The target is the delta subunit of a bacterial ATP synthase: MSAAVARRYAVALADVVFSRNEAREVQEELLAWQRMIEEHALLLEVFRNPTVRREQKRKVLESLIARTRVRQTTANFLRVLLQNHRLAQLEEINRYFAAELDARKGVISAQVTTARPLDDETRERLRERLKAVTGREVRLQFTIDPNLIGGIVTRIGSTVYDGSVRGQLQTIRERLMGEGLS

The starting design is a 67-residue minibinder: MESPVERLKRIYEELKREDPEAAELFEEIVAILFPGFKDPESRDEIMAKNPKQLLKFAEYLAELRKR

This is the structural model for those sequences.
């Protein structure tokens, strides 16, 4: 399973738990479920094994939901994960969920690289877009790279958003330097 | 001193008496991975060959109920 898929599940869950003010409780319950599955190899095998029929997996899931007494938001998320064959990857999903919750609880620093200084209107639009993507207030830190053409490169943690066309123009620049200045 | 298989059998019997739904869940999960677990003779053999793994899960289900 790709990291992008795990992140999408985590972001969707974060939207729900913040709208319902349930973030801590759901995180704790999902972490407890992760530990249960990891500590009991037979549970992981039941959920991971493709020869186990979906209805058997669902019966096991529903019985465990009832016994662990998780809240409805948690139960529904676990059902969605099982339905989409993602329950065995709960550990990865929890990592992205924890990161998303942390980001939403505080101001996020974003490193923005542009070829030229941005005007105030453009900076505010970028902040608003990054706020929409991250779900939280964003503090922008700007860096100028004159070799960056036609785009904005934004780094938030390990994630990079890139609209650069630098490579095409670098080829043009090399031709000009080879003809006139050498 | 109680062996892992003796403890497993004791906890399984305790679940059947005090929390039959947990006992049924234990049986369903184990039978998925170890066919024959619902037959008493095969059950004893499966428990004897896999006592630590099954004991750990049976203990978990017993403790979860008591909370």
């Amino acid at each position: 399973m790709s990291a992008a898929v795990a992140r999408r599940y985590a972001v969707a869950l974060a939207d729900v738990v913040f709208s319902r003010n349930e973030a801590r409780e759901v995180q704790e319950e999902l972490l407890a479920w992760q530990r249960m599955i990891e500590e009991h190899a037979l549970l992981l095998e039941v959920f991971r094994n493709p020869t186990v029929r979906r209805e058997q997996k669902r019966k096991v899931l529903e019985s465990l939901i009832a016994r662990t007494r998780v809240r409805q938001t948690t139960a529904n998320f676990l059902r969605v994960l099982l339905q989409n064959h993602r329950l065995a990857q709960l550990e990865e999903i929890n990592r992205y969920f924890a990161a998303e919750l942390d980001a939403r609880k505080g101001v996020i620093s974003a490193q923005v690289t542009t070829a030229r200084p941005l005007d105030d209107e453009t900076r505010e639009r970028l902040r608003e877009r990054l706020k929409a993507v991250t779900g939280r207030e964003v503090r922008l830190q700007f860096t100028i790279d004159p070799n960056l053409i036609g785009g904005i490169v934004t780094r938030i943690g390990s994630t990079v958003y890139d609209g650069s066309v630098r490579g095409q123009l670098q080829t043009i620049r090399e031709r000009l330097m080879g003809e006139g200045l050498s | 001193m109680e062996s892992p298989v003796e403890r497993l059998k004791r906890i399984y019997e305790e679940l059947k008496r005090e929390d039959p739904e947990a006992a049924e869940l234990f049986e369903e999960i184990v039978a998925i991975l170890f066919p024959g677990f619902k037959d008493p003779e095969s059950r004893d053999e499966i428990m004897a060959k896999n006592p630590k793994q099954l004991l750990k899960f049976a203990e978990y289900l017993a403790e979860l109920r008591k909370r």

The site is a mostly helical patch on the target, with a hydrophobic middle of L42, L43, V46, V60 and L64. Around it lie M36, E39, H40, E45, V52, Q56, K59, S63 and R67. The binder covers it with L25, I29, I32 and L33 from its second helix and Q53, K56, F57 and Y60 from its fourth, while its D19 and E28 form salt bridges with target R67 and K59.

Every structure here is modelled, and every effect on binding comes from a computed interface score, with no experiment behind it. Each mutant is built on, and compared with, the best design so far: the incumbent.

The first mutation is L54->I, in the binder's fourth helix, and predicted affinity decreases. Both side chains only graze target L42, but binder I29 loses its contact with that leucine, and binder L64 its contact with target R67. Branching closer to the backbone may shift how the helices sit. The starting design stays.

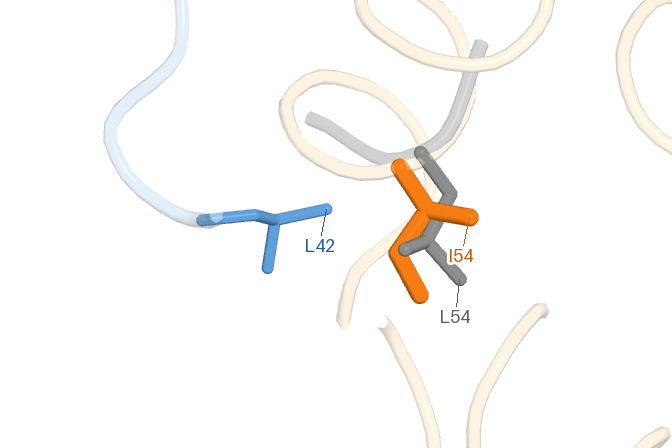
L54->I beside target L42, with the old side chain in gray, the new one in orange and the target in blue. Here and below, any dashes link polar atoms that lie close in one sampled model; only those that persist from model to model count as bonds in the text.

K56->E leaves predicted affinity about the same. The lysine lies along target E39 and H40 and hydrogen-bonds to the E39 backbone, whereas the glutamate hydrogen-bonds to H40. One polar contact seems to substitute for another, and the mutation is not kept.

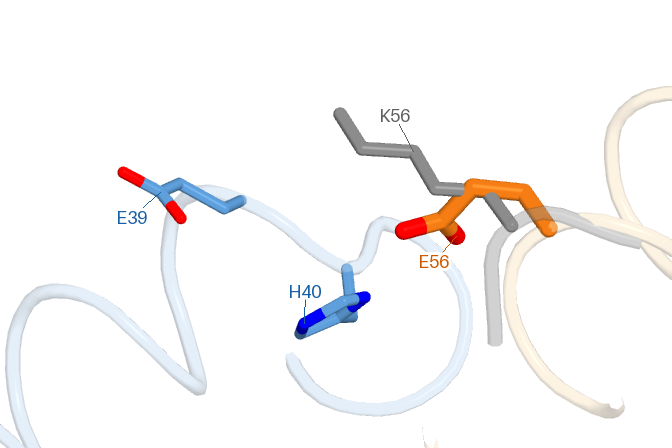
K56->E with target E39 and H40.

Binder L64->M is also a draw by the score. Methionine rests against target R67 as leucine does. Binder L54 gains contact with target L42 while binder I29 loses L42 and L43, and the incumbent holds.

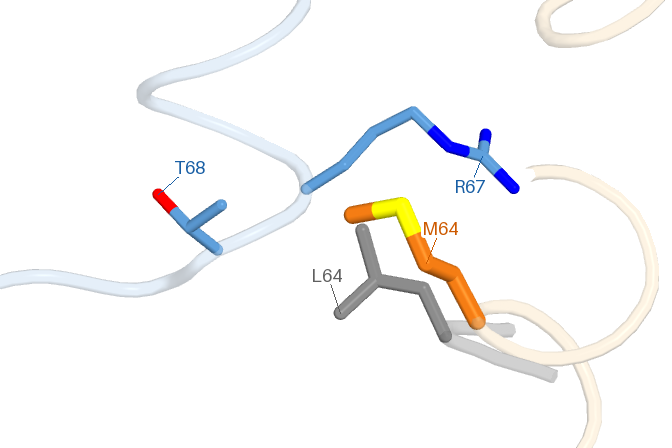
Binder L64->M near target R67 and T68.

I29->V, in the second helix, is predicted to bind better. Isoleucine touches target L42, L43 and V60; valine, a carbon smaller, keeps L43 and V60. The contacts alone do not explain the gain, though a smaller hydrophobic residue may let the surfaces settle together more easily. This becomes the incumbent.

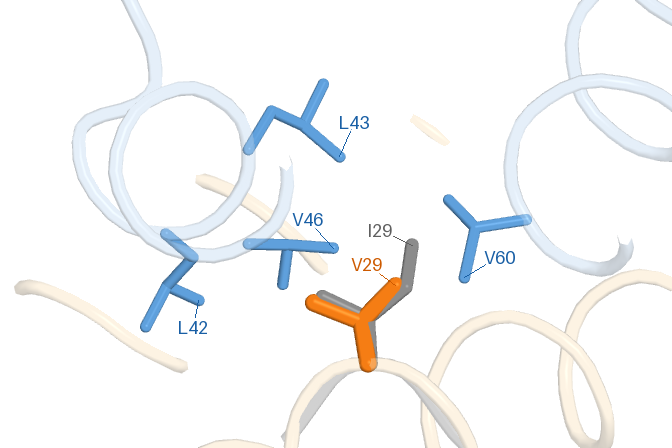
I29->V among target L42, L43, V46 and V60.

Together, L25->S, L33->M and F57->W are expected to hurt. Serine trades leucine's packing against target S63 and L64 for a hydrogen bond to S63. Methionine keeps the old contacts with target L42, E45 and V46. Tryptophan holds target H40 and L43 but reaches L64 instead of L42, and binder V29 loses L43. Less hydrophobic cover at 25 or more bulk at 57 could be responsible. All three are dropped.

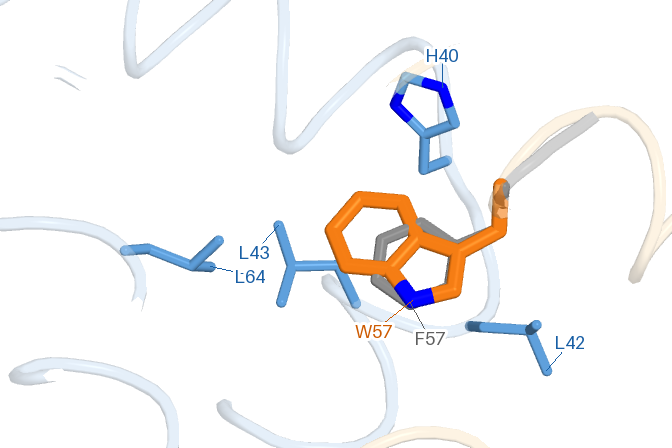
F57->W with target H40, L42, L43 and L64.

L54->Q brings a large predicted loss. In the incumbent, this leucine lies against target L42; with glutamine, the binder can no longer be placed reliably. A polar amide is probably a poor partner for that leucine, and since isoleucine also lost ground here, shape may matter too.

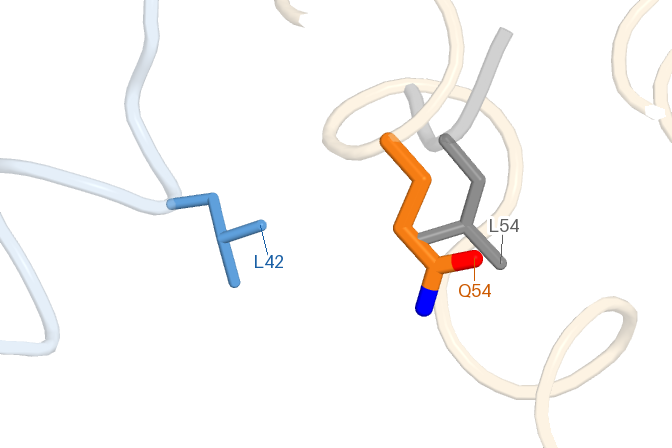
L54->Q next to target L42.

With F34->H, in a binder loop, predicted affinity holds level. Phenylalanine just brushes target L42 and histidine makes no lasting target contact, so there seems to be little at stake. The incumbent is unchanged.

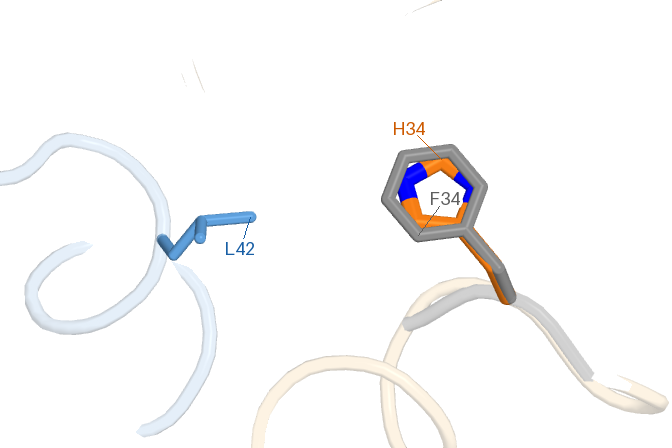
F34->H near target L42.

A22->V, early in the second helix, is far inferior by the score. Yet contacts increase: valine presses against target R67, which alanine hardly reaches, and binder E21 gains a salt bridge to it. These do not explain the loss. Perhaps a bulkier, branched residue strains this end of the helix. Alanine stays.

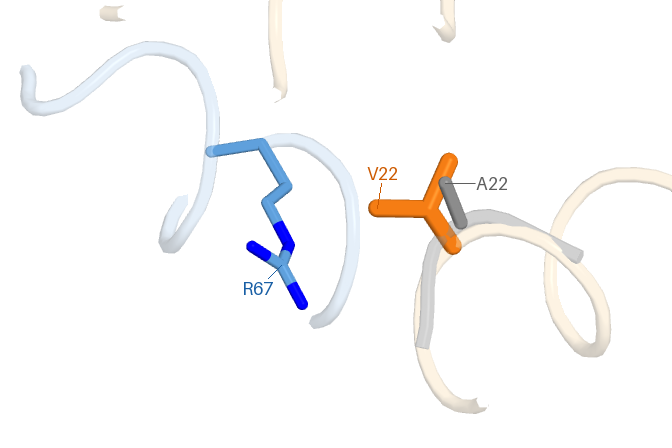
A22->V beside target R67.

The combination of L25->A, L33->I and L54->R is predicted to bind much worse. The original leucines cover target S63 and L64 (from 25), L42, E45 and V46 (from 33), and L42 again (from 54). The mutant has no dependable binding position and is discarded. Charge at 54 is a suspect, given the glutamine result, but the blame cannot be divided.

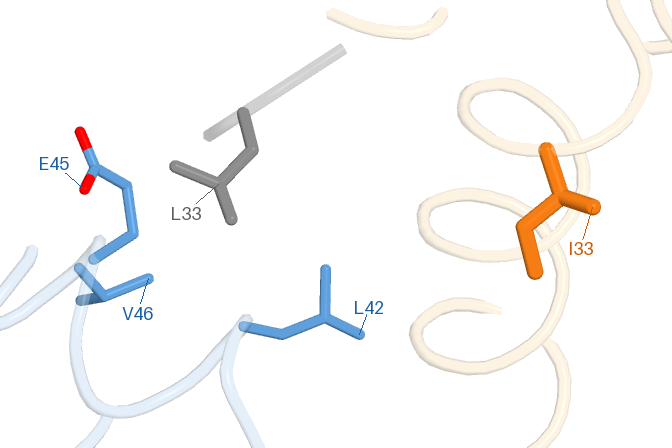
L33->I with target L42, E45 and V46, the mutant overlaid on the incumbent's pose.

Next come E28->I, K56->R and L61->T, and predicted affinity falls. The binder adopts a different pose. Position 28, previously at the fringe of target K59 and V60, now meets R8, Y9 and A12. Position 56 gives up target E39 and H40 for a faint contact with S19, and 61 loses its light touch on R67. An exposed isoleucine might encourage docking elsewhere, though no mutant tests it alone. None is kept.

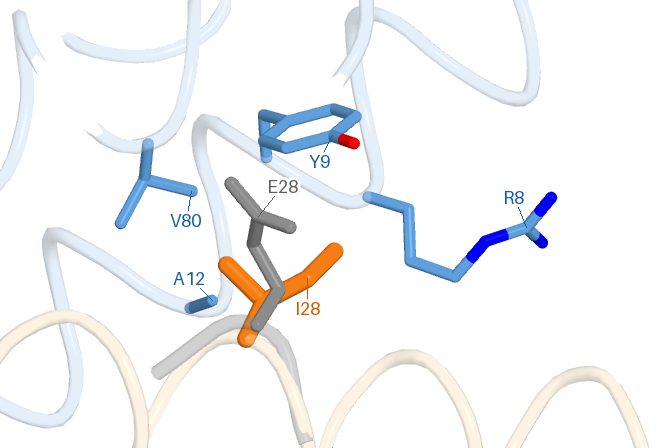
E28->I with target R8, Y9, A12 and V80, the old binder overlaid on the new pose.

I32->A makes no real difference to predicted binding. Isoleucine spans target V46, V52 and Q56, while alanine reaches only V52, and binder E28 gains contact with target V60. Bulk appears dispensable here, but the incumbent keeps its isoleucine.

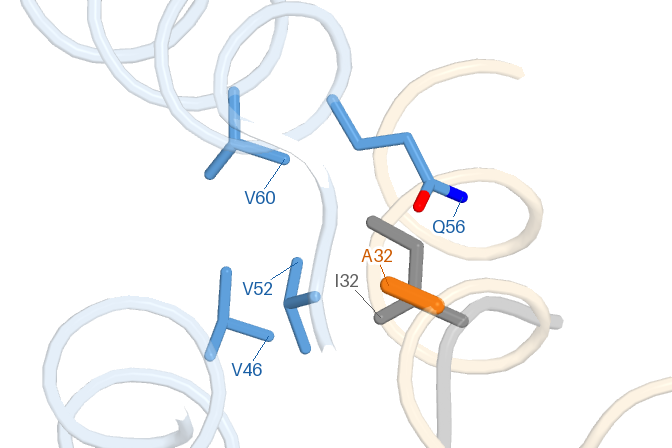
I32->A facing target V46, V52, Q56 and V60.

For F57->N, predicted affinity decreases sharply. The phenyl ring sits against target H40, L42 and L43, and without it the model finds no convincing complex. A small polar side chain presumably cannot cover this greasy spot, so phenylalanine stays.

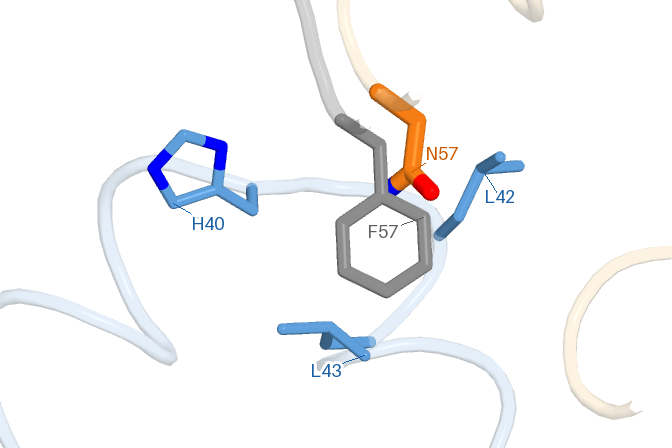
F57->N with target H40, L42 and L43.

E24->S, L54->F and L61->Q add up to a heavy predicted loss. Beforehand, E24 has no regular target partner, L54 contacts target L42, and L61 skims R67. Afterwards, the binder's placement is too uncertain to read contacts from. This fits the sensitivity of position 54, though the other mutations may contribute, and the set is rejected.

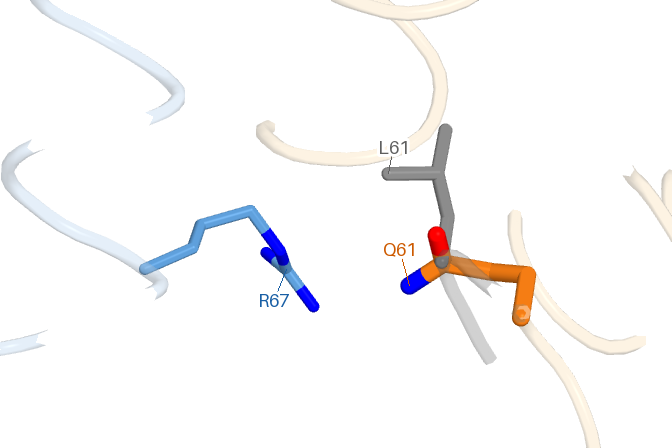
L61->Q near target R67, the mutant overlaid on the incumbent's pose.

Q53->E, in the fourth helix, is expected to help. Glutamine leans on target L42, while the similarly sized glutamate touches it only lightly. No new salt bridge to the target appears, so the contacts leave the gain unexplained. The mutant takes over as incumbent, carrying V29 and E53.

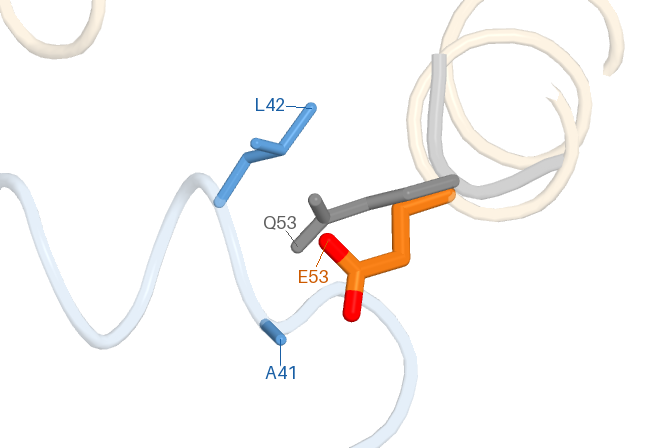
Q53->E beside target A41 and L42.

I32->E is predicted to bind far worse. Glutamate still reaches target V52 and Q56 but not V46. Binder L33 also loses V46, and binder L54 loses target L42. Since alanine was tolerated, the likely cost is placing a charge against the target's valines. Isoleucine remains.

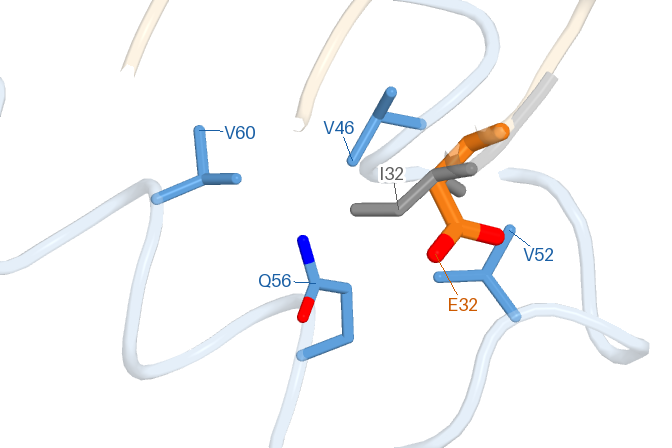
I32->E facing target V46, V52, Q56 and V60.

L33->V, F34->H and D44->E together give a predicted gain. Valine keeps leucine's contacts with target L42 and E45 and lets go of V46. Histidine, like phenylalanine, only brushes L42, and position 44, in the third helix, has no consistent target contact either way. F34->H was neutral in an earlier background, and V33 is the most involved at the interface, but no single mutation can take the credit. All three join the incumbent.

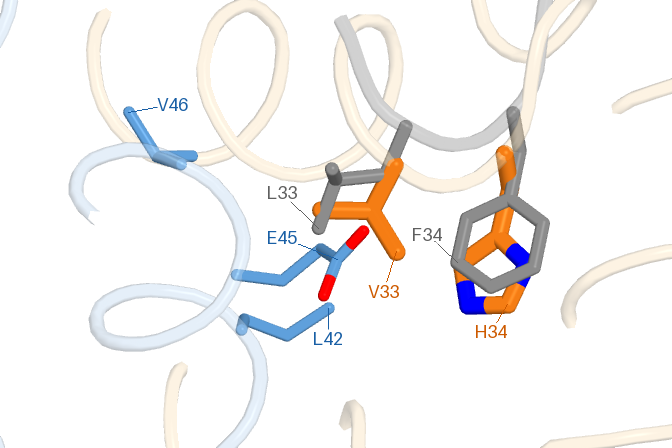
L33->V and F34->H with target L42, E45 and V46.

L25->F ties with the incumbent by the score. Both side chains lie against target V60, S63 and L64, although with phenylalanine, binder V29 loses target L42 and L43. The larger ring seems to fit without adding anything, and leucine is retained.

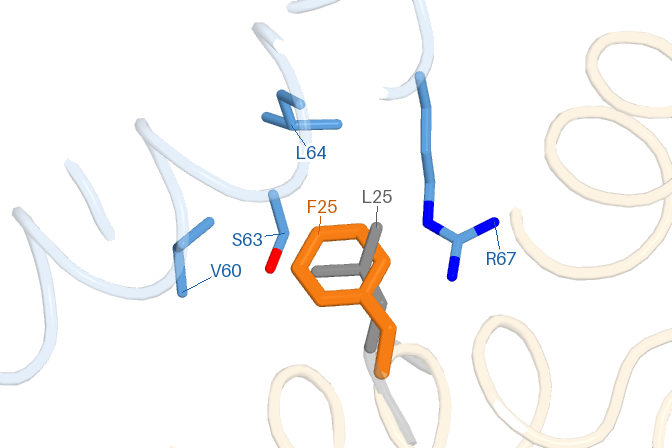
L25->F with target V60, S63, L64 and R67.

The best design overall carries I29->V, L33->V, F34->H, D44->E and Q53->E. It is predicted to bind far better than the start, and its interface is modelled with confidence: MESPVERLKRIYEELKREDPEAAELFEEVVAIVHPGFKDPESREEIMAKNPKELLKFAEYLAELRKR

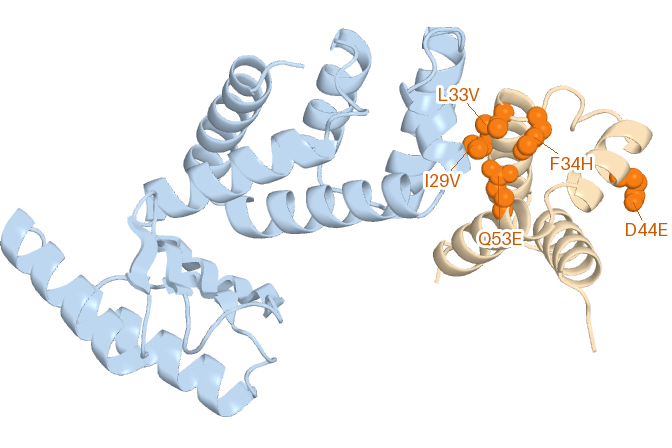
The final complex, with the target in pale blue, the binder in pale orange and side chains that differ from the start as orange spheres.

For this target, the predictions favor a well-fitted hydrophobic center over extra bulk. Binder F57 covers target H40, L42 and L43, with V29 against L42, L43 and V60, and V33 against L42 and E45. Valine at 29 is supported on its own, and at 33 only as part of a group. Position 25 takes leucine or phenylalanine over target V60, S63 and L64, and 32 takes isoleucine or alanine near V52. Leucine is the best residue tried at 54, even though its contact with the target is modest.

At the rim, the favored design keeps binder D19 paired with target R67, Y60 against target M36 and H40, and glutamate at 53. Position 56 can hydrogen-bond as either lysine or glutamate. The predictions argue against a charge at 32, a small polar residue at 57, replacing L54, and enlarging A22 to valine. They also caution against judging a mutation by added contacts, since the gains here come without any new target partner for the mutated residues.